# Reading an antibody interface on a DUF2007 domain, edit by edit

The target is a DUF2007 domain-containing protein from Bacteroidota; the sequence below may be one domain of it. DUF stands for "domain of unknown function".

Target sequence: MEDWVIVYTDAYPWNVHMAQSLLESNGIKTLVQDELTSQVIAFSMATGGVKLLVCPRDAERAAKILAEGGY

The binder is an antibody Fv, a VH and a VL domain that grip mostly through their loops, the CDRs.

Starting binder, VH and VL: VH: QVQLVQSGAEVKKPGSSVKVSCKASGGSFSRYAYGWVRQAPGQGLEWVGSVIPINNFLNYARKFQGRVTITADKSSNIAYMELTSLRFEDTAVYYCARGLDTGNPRVVILRQAAMDVWGQGTTVTVSS VL: QSALTQPPSASGSPGQSVTISCTGTYNDDVYFFGFSWYQQHAGKVPKLMIFEDSKRPSGVPDRFSGSKSGNTASLTVSGLQAEDEADYYCSSYDVRKQALVFGGGTKLTVL

Computed backbone of the complex, before any changes:
């Protein structure tokens, strides 16, 4: 299994789930990581936030979709 | 306009640690990626790692994983790189560099791709 | 060690064009995200010349141009001048390693 790569992070899980929805609506498979540790915003900021991951082959396309989507 | 000013040269013994500072003037410190790139004498450029201070996003080259710690102090606009268990081959000029403004700093993969503002470099010499 | 391969040297006469190549070593070019080129004069800090394959930062002359075809990026320096004599490094984000990588560098000599 390829190592998934982080394309987006945010302290707030809601923002990561919104970004996830945008990518998945464009056919990109995603994972969300560190959501449990992010339920406390101060702790989430200290640990680098909630992370949105994609497969390496989707990374460039995902970054472009997010940028064009106002992220 | 933006300038990155690094701490002065260091001479260290093998097995010790070094912490290099990089103070950013101007601009929005917390929203950019700050990368560390080293260059051994007569050699090419080698990426060490980076931080995006606004979300404390850290990324380290696998070669340095476990020996490097990169931090950022948003109140003083200083990024730091600490390298431990120094070896002779760690002798190099260590540059800090700031990534381009790619819009949203939370799209972290874009922030790390290119660096347009470079510090003057900090020479670290590991010698017994 | 580098996933990006550059020729160690290149040369040209004043006024000519020189192209420096940078080739990714993976089978598939989707594993490199955006090519950049840096110029470094002896004893000086690197300067960003090209990013996102072909874009120039403000202040970089348009005689510096970049392109990409497959997994090979190219830097072309047209109207070669003596001051263009320097080391040139390509770089890209290696998505599989989640790391920025540099090519080994090309020493450009102006004859």

Residues are numbered sequentially along each chain. Binder residues carry a VH or VL label or are named as the binder's; the rest belong to the target.

The site combines a strand, Val5 to Asp10, with helical residues between Pro56 and Ala67, plus loop residues such as Trp4, Ala46 and Tyr71. It is largely greasy, with charge at Asp10 and Glu60. At the start, CDR-H3 runs along the strand and reaches the helix, CDR-H2 covers the strand's Ile6 and Thr9, and the VL touches Val5, Pro56 and the helix.

Structures and binding outcomes here are all computed, and no experiment has yet tested them. Each step edits the baseline, the best design so far.

## VH Asn56 to glycine, VH Ile109 to leucine, VL Val95 to alanine

Q: Would glycine in place of VH Asn56, leucine in place of VH Ile109 and alanine in place of VL Val95 count as an affinity-maturing change?

A: No, predicted affinity erodes badly, and the baseline stays. Asn56 in CDR-H2 hydrogen-bonds to the backbone of Ala46, Ile109 in CDR-H3 packs against Val7, and Val95 in CDR-L3 covers Val5 and Pro56. The edited complex has no reliable modelled pose, so its contacts can't be read. Glycine has no side chain to replace asparagine's hydrogen bond, which may contribute, but the three edits can't be separated.

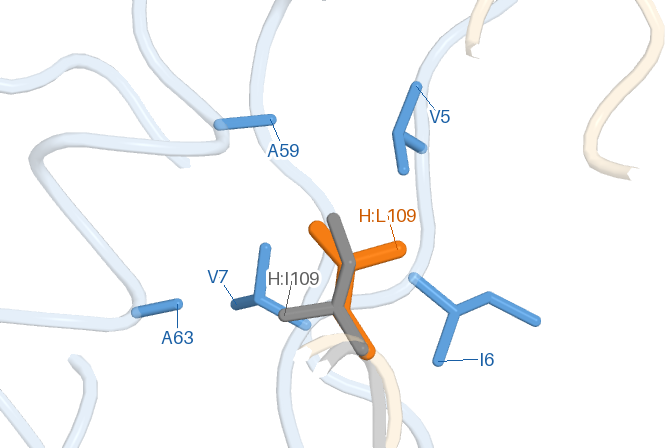
Leucine in place of VH Ile109, with target residues Val5, Val7 and Ala63 nearby; the old side chain is gray, the new one orange and the target's residues blue. In every panel, a dashed line is a polar contact in that particular model; the description keeps to bonds found in a majority of the models.

## VH Phe57 to tyrosine, VH Arg106 to glycine

Q: I'm worried that tyrosine in place of VH Phe57 and glycine in place of VH Arg106 might wreck binding. Should I be?

A: Yes, binding is predicted to worsen greatly, so the baseline is unchanged. Phe57 in CDR-H2 rests on Ile6 and Thr9. Arg106 in CDR-H3 packs along Tyr8, Thr9 and Asp10, pairs backbone to backbone with Thr9, and forms a salt bridge with Asp10. The model finds no dependable pose for the variant. Glycine can't supply arginine's charge, a likely part of the problem.

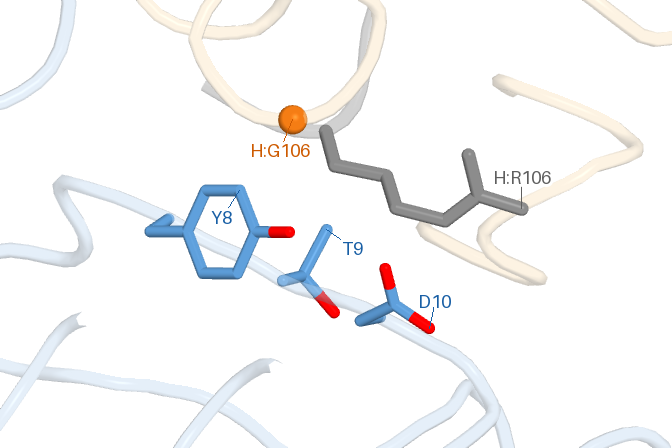
Glycine in place of VH Arg106, beside target residues Tyr8, Thr9 and Asp10.

## VH Asn55 to histidine, VH Val107 to glutamate

Q: Statement: histidine in place of VH Asn55 and glutamate in place of VH Val107 would impair recognition of the target. True?

A: True, recognition is predicted to be severely impaired, and the baseline holds. Asn55 in CDR-H2 hydrogen-bonds to Thr9, while Val107 in CDR-H3 nestles among Tyr8, Leu66 and Tyr71. No trustworthy pose emerges afterwards. A negative charge probably sits poorly in that greasy spot, though histidine's share is unknown.

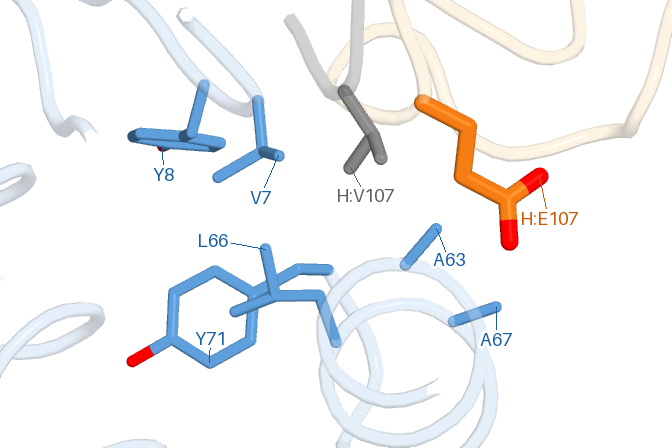
Glutamate in place of VH Val107, laid onto the earlier design's pose, near target residues Tyr8, Leu66 and Tyr71.

## VH Asn104 to histidine, VH Arg111 to tyrosine, VL Lys97 to leucine

Q: Do histidine in place of VH Asn104, tyrosine in place of VH Arg111 and leucine in place of VL Lys97 leave binding intact?

A: Yes, and they are predicted to improve it by a large margin; this variant becomes the baseline. In CDR-H3, Asn104 packs on Tyr71, whereas His104 packs on Ala67 and its side chain hydrogen-bonds to the backbone of Tyr71. Positions 111 in CDR-H3 and 97 in CDR-L3 have no steady target contact before or after. Histidine's new contacts plausibly help, but the other two edits could matter too.

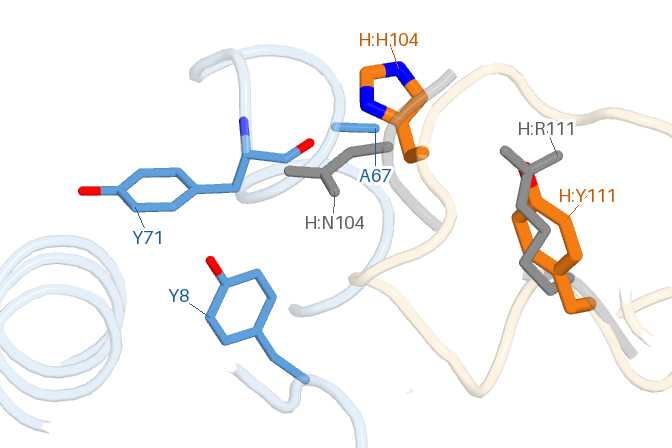
Histidine in place of VH Asn104 and tyrosine in place of VH Arg111, with target residues Tyr8, Ala67 and Tyr71.

## VH Tyr34 to phenylalanine, VH Ile52 to leucine

Q: For binding to the target, is the variant with phenylalanine in place of VH Tyr34 and leucine in place of VH Ile52 an upgrade or a downgrade?

A: A predicted upgrade, and the new baseline. Tyr34 is in CDR-H1 and Ile52 in CDR-H2; neither they nor their replacements steadily touch the target. The only listed change is that the binder's Val108 no longer packs on Val7, which doesn't explain a gain. An indirect effect within the antibody is possible.

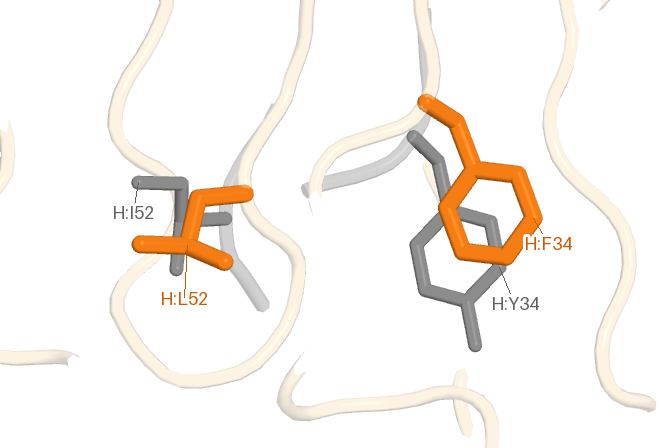
Phenylalanine in place of VH Tyr34 and leucine in place of VH Ile52, with no target residue close enough to be drawn.

## VH Val108 to methionine, VL Phe32 to arginine

Q: True or false: the variant with methionine in place of VH Val108 and arginine in place of VL Phe32 would outperform the baseline in binding the target.

A: False, it is predicted to underperform by a wide margin, and the baseline remains. Val108 in CDR-H3 packs on Ile6 and Thr9 and pairs backbone to backbone with Val7. Phe32 in CDR-L1 lies against Ala59 and Glu60. With the pose now uncertain, the contacts can't say which edit does the damage.

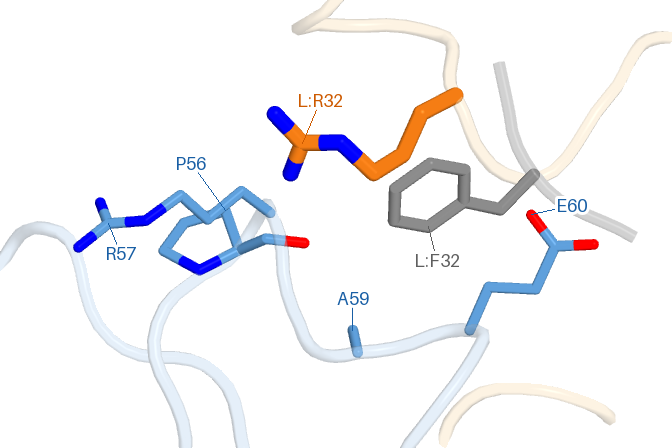
Arginine in place of VL Phe32, near target residues Pro56, Arg57, Ala59 and Glu60.

## VH His104 to phenylalanine, VH Ile109 to alanine

Q: Would phenylalanine in place of VH His104 and alanine in place of VH Ile109 be considered affinity-maturing?

A: No, a large loss of affinity is predicted; the baseline is kept. Both residues are in CDR-H3. His104 gives up its packing on Ala67 and its hydrogen bond to Tyr71's backbone, and position 109 loses Val7. The whole pose shifts, and the binder's Val107 also parts from Leu66 and Tyr71. Phenylalanine can't make histidine's side-chain hydrogen bond and alanine is smaller than isoleucine, so either edit could contribute.

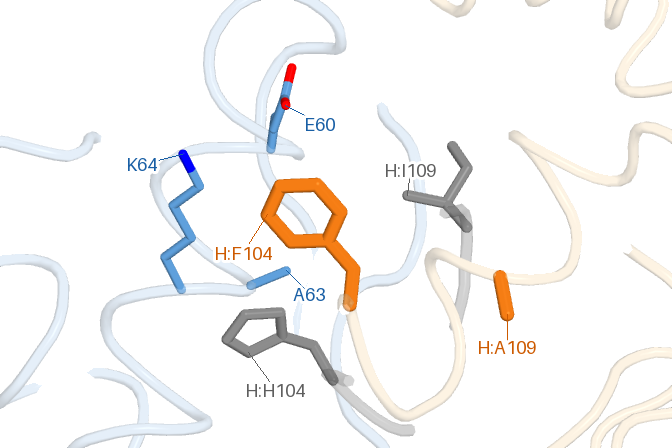
Phenylalanine in place of VH His104 and alanine in place of VH Ile109, with the old binder laid onto the new pose near target residues Glu60, Ala63 and Lys64.

## VH Tyr32 to histidine, VH Ile54 to phenylalanine

Q: I'm worried that histidine in place of VH Tyr32 and phenylalanine in place of VH Ile54 might wreck binding. Should I be?

A: No, they are predicted to enhance it, and this variant becomes the baseline. Position 32 is in CDR-H1 and position 54 in CDR-H2. Neither has steady target contact before or after, so the interface offers no direct explanation.

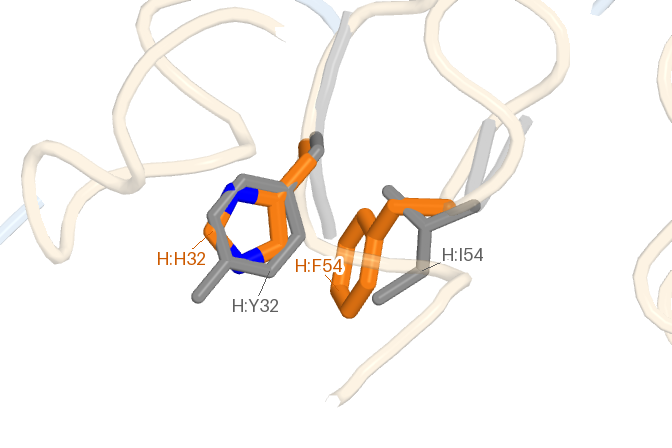
Phenylalanine in place of VH Ile54 and histidine in place of VH Tyr32, with no target residue close enough to be drawn.

## VH Arg106 to lysine, VH Ala113 to proline

Q: Statement: lysine in place of VH Arg106 and proline in place of VH Ala113 would impair recognition of the target. True?

A: True, recognition is predicted to be impaired, and the baseline stands. Yet Lys106 keeps arginine's packing on Tyr8 and Asp10, the backbone pairing with Thr9 and the salt bridge to Asp10. Position 113, also in CDR-H3, has no steady target contact either way. Elsewhere, the binder's Phe33 loses its backbone hydrogen bond to Glu60 and its packing on Ala63. The contacts don't settle which edit is responsible.

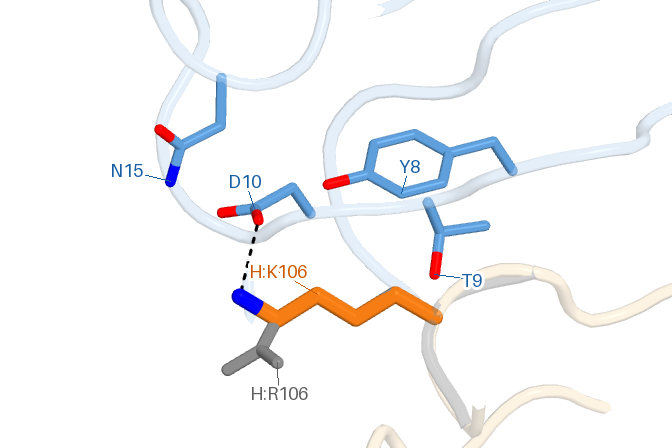
Lysine in place of VH Arg106, with target residues Tyr8, Thr9 and Asp10.

## VH Asn59 to glutamine, VH Arg106 to isoleucine

Q: Do glutamine in place of VH Asn59 and isoleucine in place of VH Arg106 leave binding intact?

A: No, they are predicted to impair it greatly, so the baseline carries on. Asn59 in CDR-H2 has no steady target contact, while Arg106 holds Asp10 through a salt bridge. The new pose is too uncertain to interpret. Isoleucine is uncharged and can't form that salt bridge, a plausible cause.

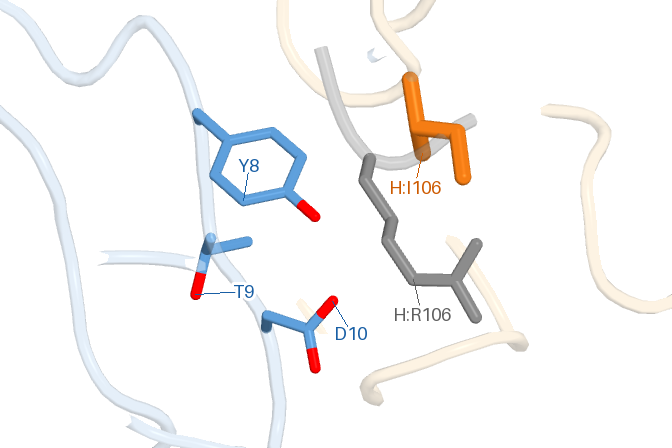
Isoleucine in place of VH Arg106, beside target residues Tyr8, Thr9 and Asp10.

## VH His104 to lysine, VH Arg106 to glycine, VL Tyr93 to phenylalanine

Q: Is the variant with lysine in place of VH His104, glycine in place of VH Arg106 and phenylalanine in place of VL Tyr93 an upgrade or a downgrade for binding?

A: A steep predicted downgrade; the baseline is retained. Lys104 still packs on Ala67 but lacks histidine's hydrogen bond to Tyr71's backbone. Gly106 keeps only the backbone pairing with Thr9. In CDR-L3, Tyr93's faint contact with Val5 disappears. Losing arginine's charge near Asp10 likely hurts, though the edits come together.

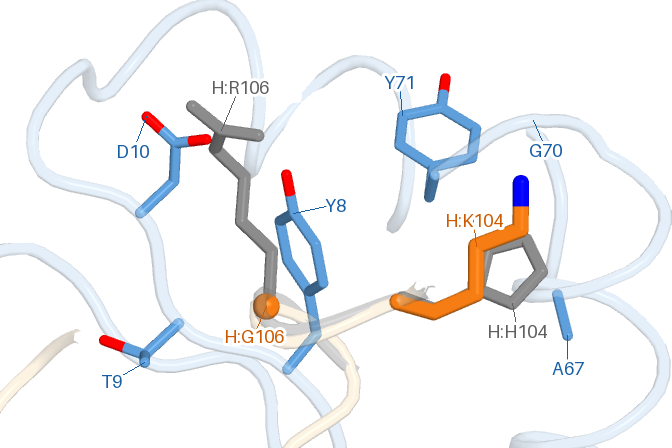
Glycine in place of VH Arg106 and lysine in place of VH His104, with target residues Tyr8, Asp10, Ala67 and Tyr71.

## VH Asn56 to tyrosine, VH Leu58 to phenylalanine, VH Arg106 to serine

Q: True or false: the variant with tyrosine in place of VH Asn56, phenylalanine in place of VH Leu58 and serine in place of VH Arg106 would outperform the baseline.

A: False, it is predicted to underperform, and the baseline is unchanged. In CDR-H2, Tyr56 grazes Met45, Ala46 and Gly48, and Phe58 lightly meets Thr47. Ser106 retains Tyr8 and the backbone pairing with Thr9, and its side chain adds a hydrogen bond to Thr9's backbone. The salt bridge to Asp10 is gone, since serine has no charge; the light new contacts seem not to compensate.

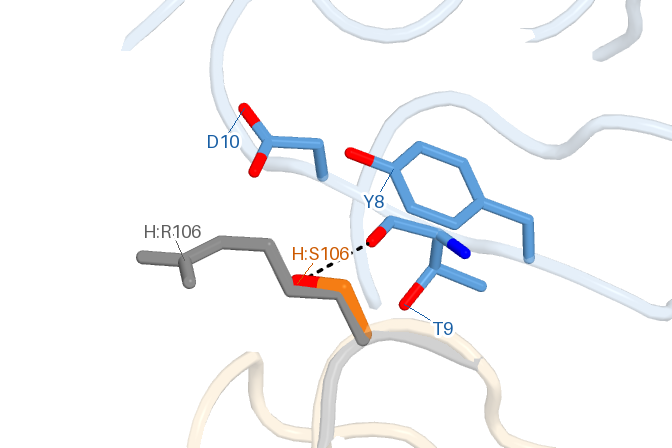
Serine in place of VH Arg106, near target residues Tyr8, Thr9 and Asp10.

## VH Asn55 to threonine, VH Arg106 to methionine

Q: Would threonine in place of VH Asn55 and methionine in place of VH Arg106 mature affinity?

A: No, affinity is predicted to decline, and the baseline stays put. Thr55 still packs on Thr9, as Asn55 does in this baseline. Met106 still covers Tyr8 and Asp10 and pairs with Thr9's backbone, but it is uncharged and loses the salt bridge. That is a reasonable suspect, alongside the binder's Phe33 losing its contacts with Glu60's hydrogen-bonding partner and Ala63.

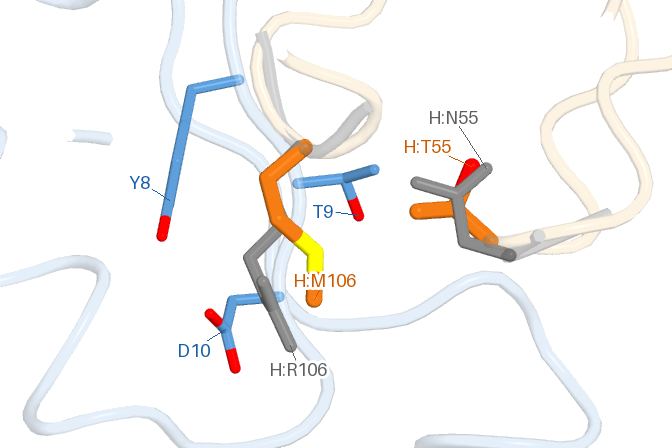
Methionine in place of VH Arg106 and threonine in place of VH Asn55, with target residues Tyr8, Thr9 and Asp10.

## VH Phe57 to leucine, VL Tyr93 to leucine, VL Val95 to glycine

Q: I'm worried that leucine in place of VH Phe57, leucine in place of VL Tyr93 and glycine in place of VL Val95 might wreck binding. Should I be?

A: Yes, binding is predicted to worsen sharply, leaving the baseline as it was. Leu57 moves from Ile6 to Ala46, Leu93 loses a faint touch on Val5, and Gly95 only grazes Pro56, where valine packs. Glycine lacks valine's greasy side chain, a likely contributor. New contacts between CDR-H2 and the target's Ser44 and Met45 don't rescue the prediction.

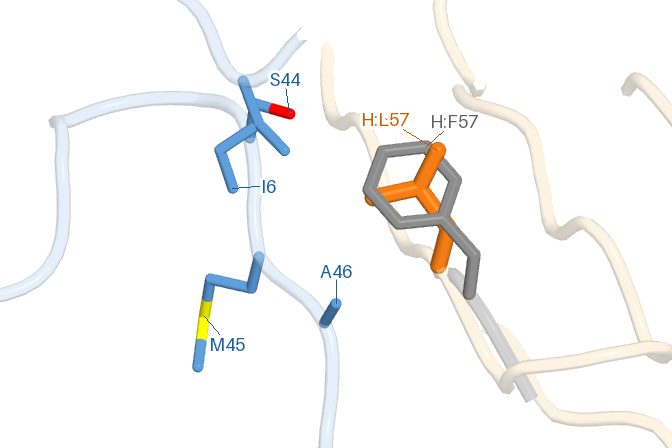
Leucine in place of VH Phe57, near target residues Ile6, Ser44, Met45 and Ala46.

## VH Arg106 to glycine, VH Leu110 to glutamine

Q: Statement: glycine in place of VH Arg106 and glutamine in place of VH Leu110 would impair recognition of the target. True?

A: True, a severe impairment is predicted, and the baseline persists. Arg106 brings the salt bridge to Asp10, and Leu110, further along CDR-H3, packs on Ala63. The modelled pose is again unreliable. Removing a charge and putting a polar side chain against alanine may both hurt.

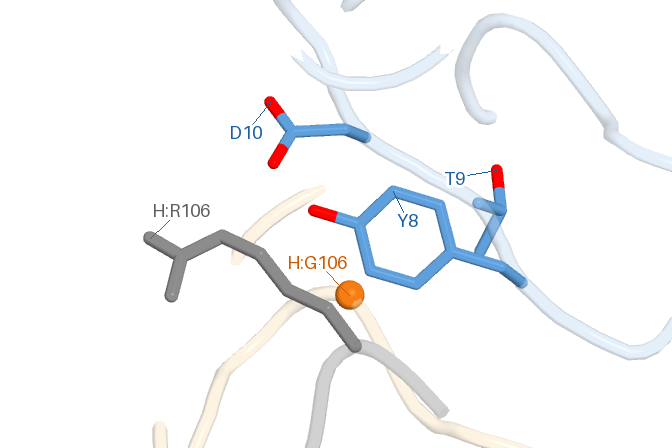
Glycine in place of VH Arg106, with target residues Tyr8, Thr9 and Asp10, in the variant that also carries glutamine in place of VH Leu110.

## VH Val107 to arginine, VL Gln98 to lysine

Q: Do arginine in place of VH Val107 and lysine in place of VL Gln98 leave binding intact?

A: No, they are predicted to impair it heavily; the baseline is still in place. Val107 packs among Tyr8, Ala63, Leu66 and Tyr71. Gln98 in CDR-L3 packs on Val5, and its side chain hydrogen-bonds to Trp4's backbone. No firm pose survives. Arginine's bulk and charge probably suit the greasy pocket badly, but lysine may share the blame.

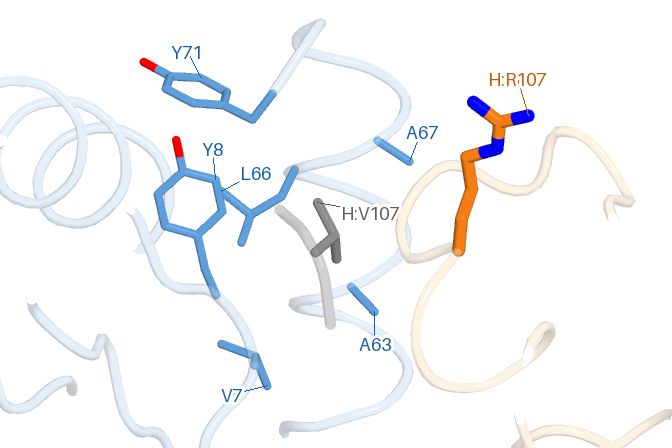
Arginine in place of VH Val107, laid onto the earlier design's pose, near target residues Tyr8, Ala63, Leu66 and Tyr71.

## VH Asn59 to glutamine, VH Arg106 to glycine, VH Leu110 to serine

Q: Is the variant with glutamine in place of VH Asn59, glycine in place of VH Arg106 and serine in place of VH Leu110 an upgrade or a downgrade?

A: A downgrade, and a large one by prediction; the baseline remains. Position 59 has no steady contact before or after. Gly106 keeps only its backbone pairing with Thr9, Ser110 loses Ala63, and the binder's Val107 parts from Tyr8, Leu66 and Tyr71. Losing arginine's charge and leucine's greasy bulk plausibly weakens the grip.

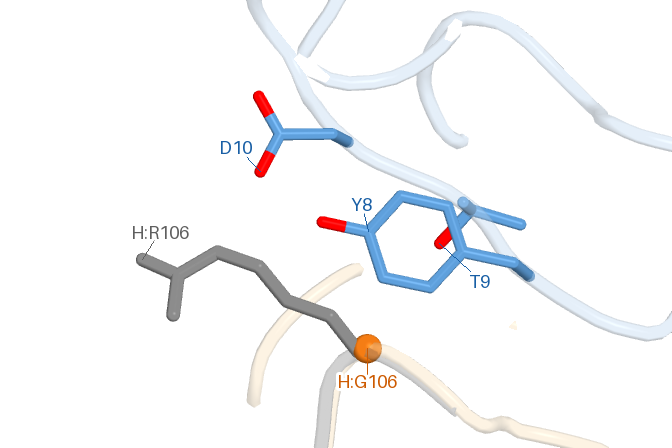
Glycine in place of VH Arg106, beside target residues Tyr8, Thr9 and Asp10, in the variant that also carries serine in place of VH Leu110.

## VH Phe57 to tyrosine, VL Phe32 to glutamine

Q: True or false: the variant with tyrosine in place of VH Phe57 and glutamine in place of VL Phe32 would outperform the baseline.

A: False, the two are predicted to roughly tie, and the baseline is kept. Tyr57 still packs on Ile6, as an aromatic ring of similar size can. Gln32 still packs on Ala59 and Glu60, and its side chain adds hydrogen bonds to the backbone of Pro56, Ala59 and Glu60. The binder's Phe33 loses its own backbone hydrogen bond to Glu60, which may offset part of that.

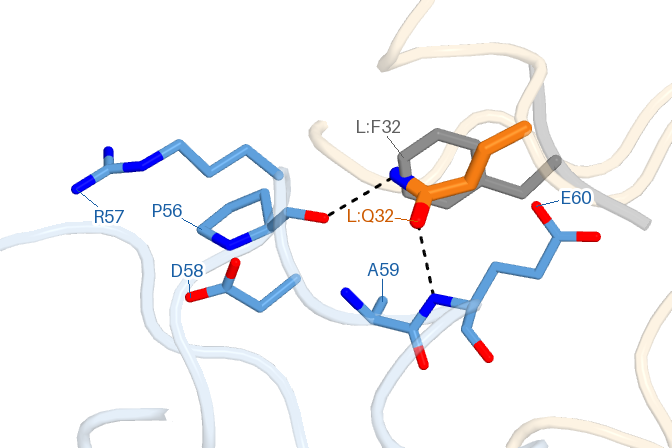
Glutamine in place of VL Phe32, with target residues Pro56, Ala59 and Glu60.

## The best design

The overall best is the variant from the step that put histidine at VH 32 and phenylalanine at VH 54. It also carries His104, Tyr111, Phe34 and Leu52 in the VH and Leu97 in the VL. It is predicted to bind far better than the start.

Final binder, VH and VL: VH: QVQLVQSGAEVKKPGSSVKVSCKASGGSFSRHAFGWVRQAPGQGLEWVGSVLPFNNFLNYARKFQGRVTITADKSSNIAYMELTSLRFEDTAVYYCARGLDTGHPRVVILYQAAMDVWGQGTTVTVSS VL: QSALTQPPSASGSPGQSVTISCTGTYNDDVYFFGFSWYQQHAGKVPKLMIFEDSKRPSGVPDRFSGSKSGNTASLTVSGLQAEDEADYYCSSYDVRLQALVFGGGTKLTVL

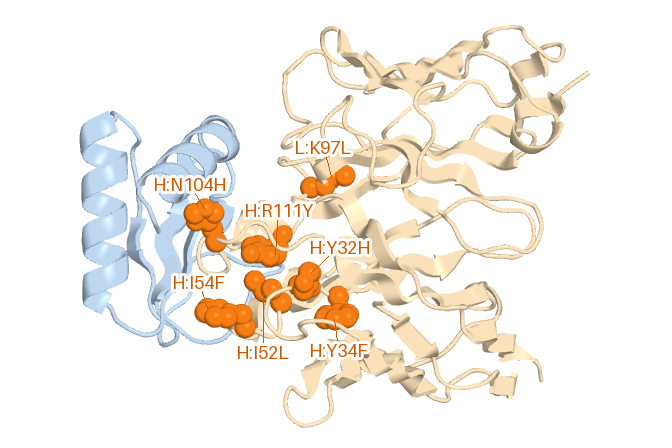
The whole final complex, with the target pale blue, the binder pale orange and the side chains that differ from the start shown as orange spheres.

## What this target wants from a binder

The predictions favor a CDR-H3 that pairs with the strand and reaches the helix. At VH 106 they favor arginine, whose positive charge faces Asp10. Every replacement tried there scores worse, always alongside other edits; even lysine, which keeps the salt bridge, comes in a losing pair.

VH 107 favors a small greasy side chain among Tyr8, Ala63, Leu66 and Tyr71; both charged replacements belong to heavily losing variants. VH 109 and 110 seem to want greasy side chains against Val7 and Ala63, and the exact shape at 109 may matter. At VH 104, histidine is the best supported choice, touching Ala67 and Tyr71's backbone.

Around the edge, VH 57 appears to accept either phenylalanine or tyrosine over Ile6. VL 32 tolerates phenylalanine or glutamine near Ala59 and Glu60, while arginine there is doubtful. Valine at VL 95 looks worth keeping against Pro56, as does glutamine at VL 98 by Trp4 and Val5.

Finally, positions without target contact still deserve attention: the edits at VH 32, 34, 52 and 54 come with predicted gains that the contacts leave unexplained. The main things to avoid are losing the charge opposite Asp10, placing charge in the Val107 pocket, and trimming the greasy contacts.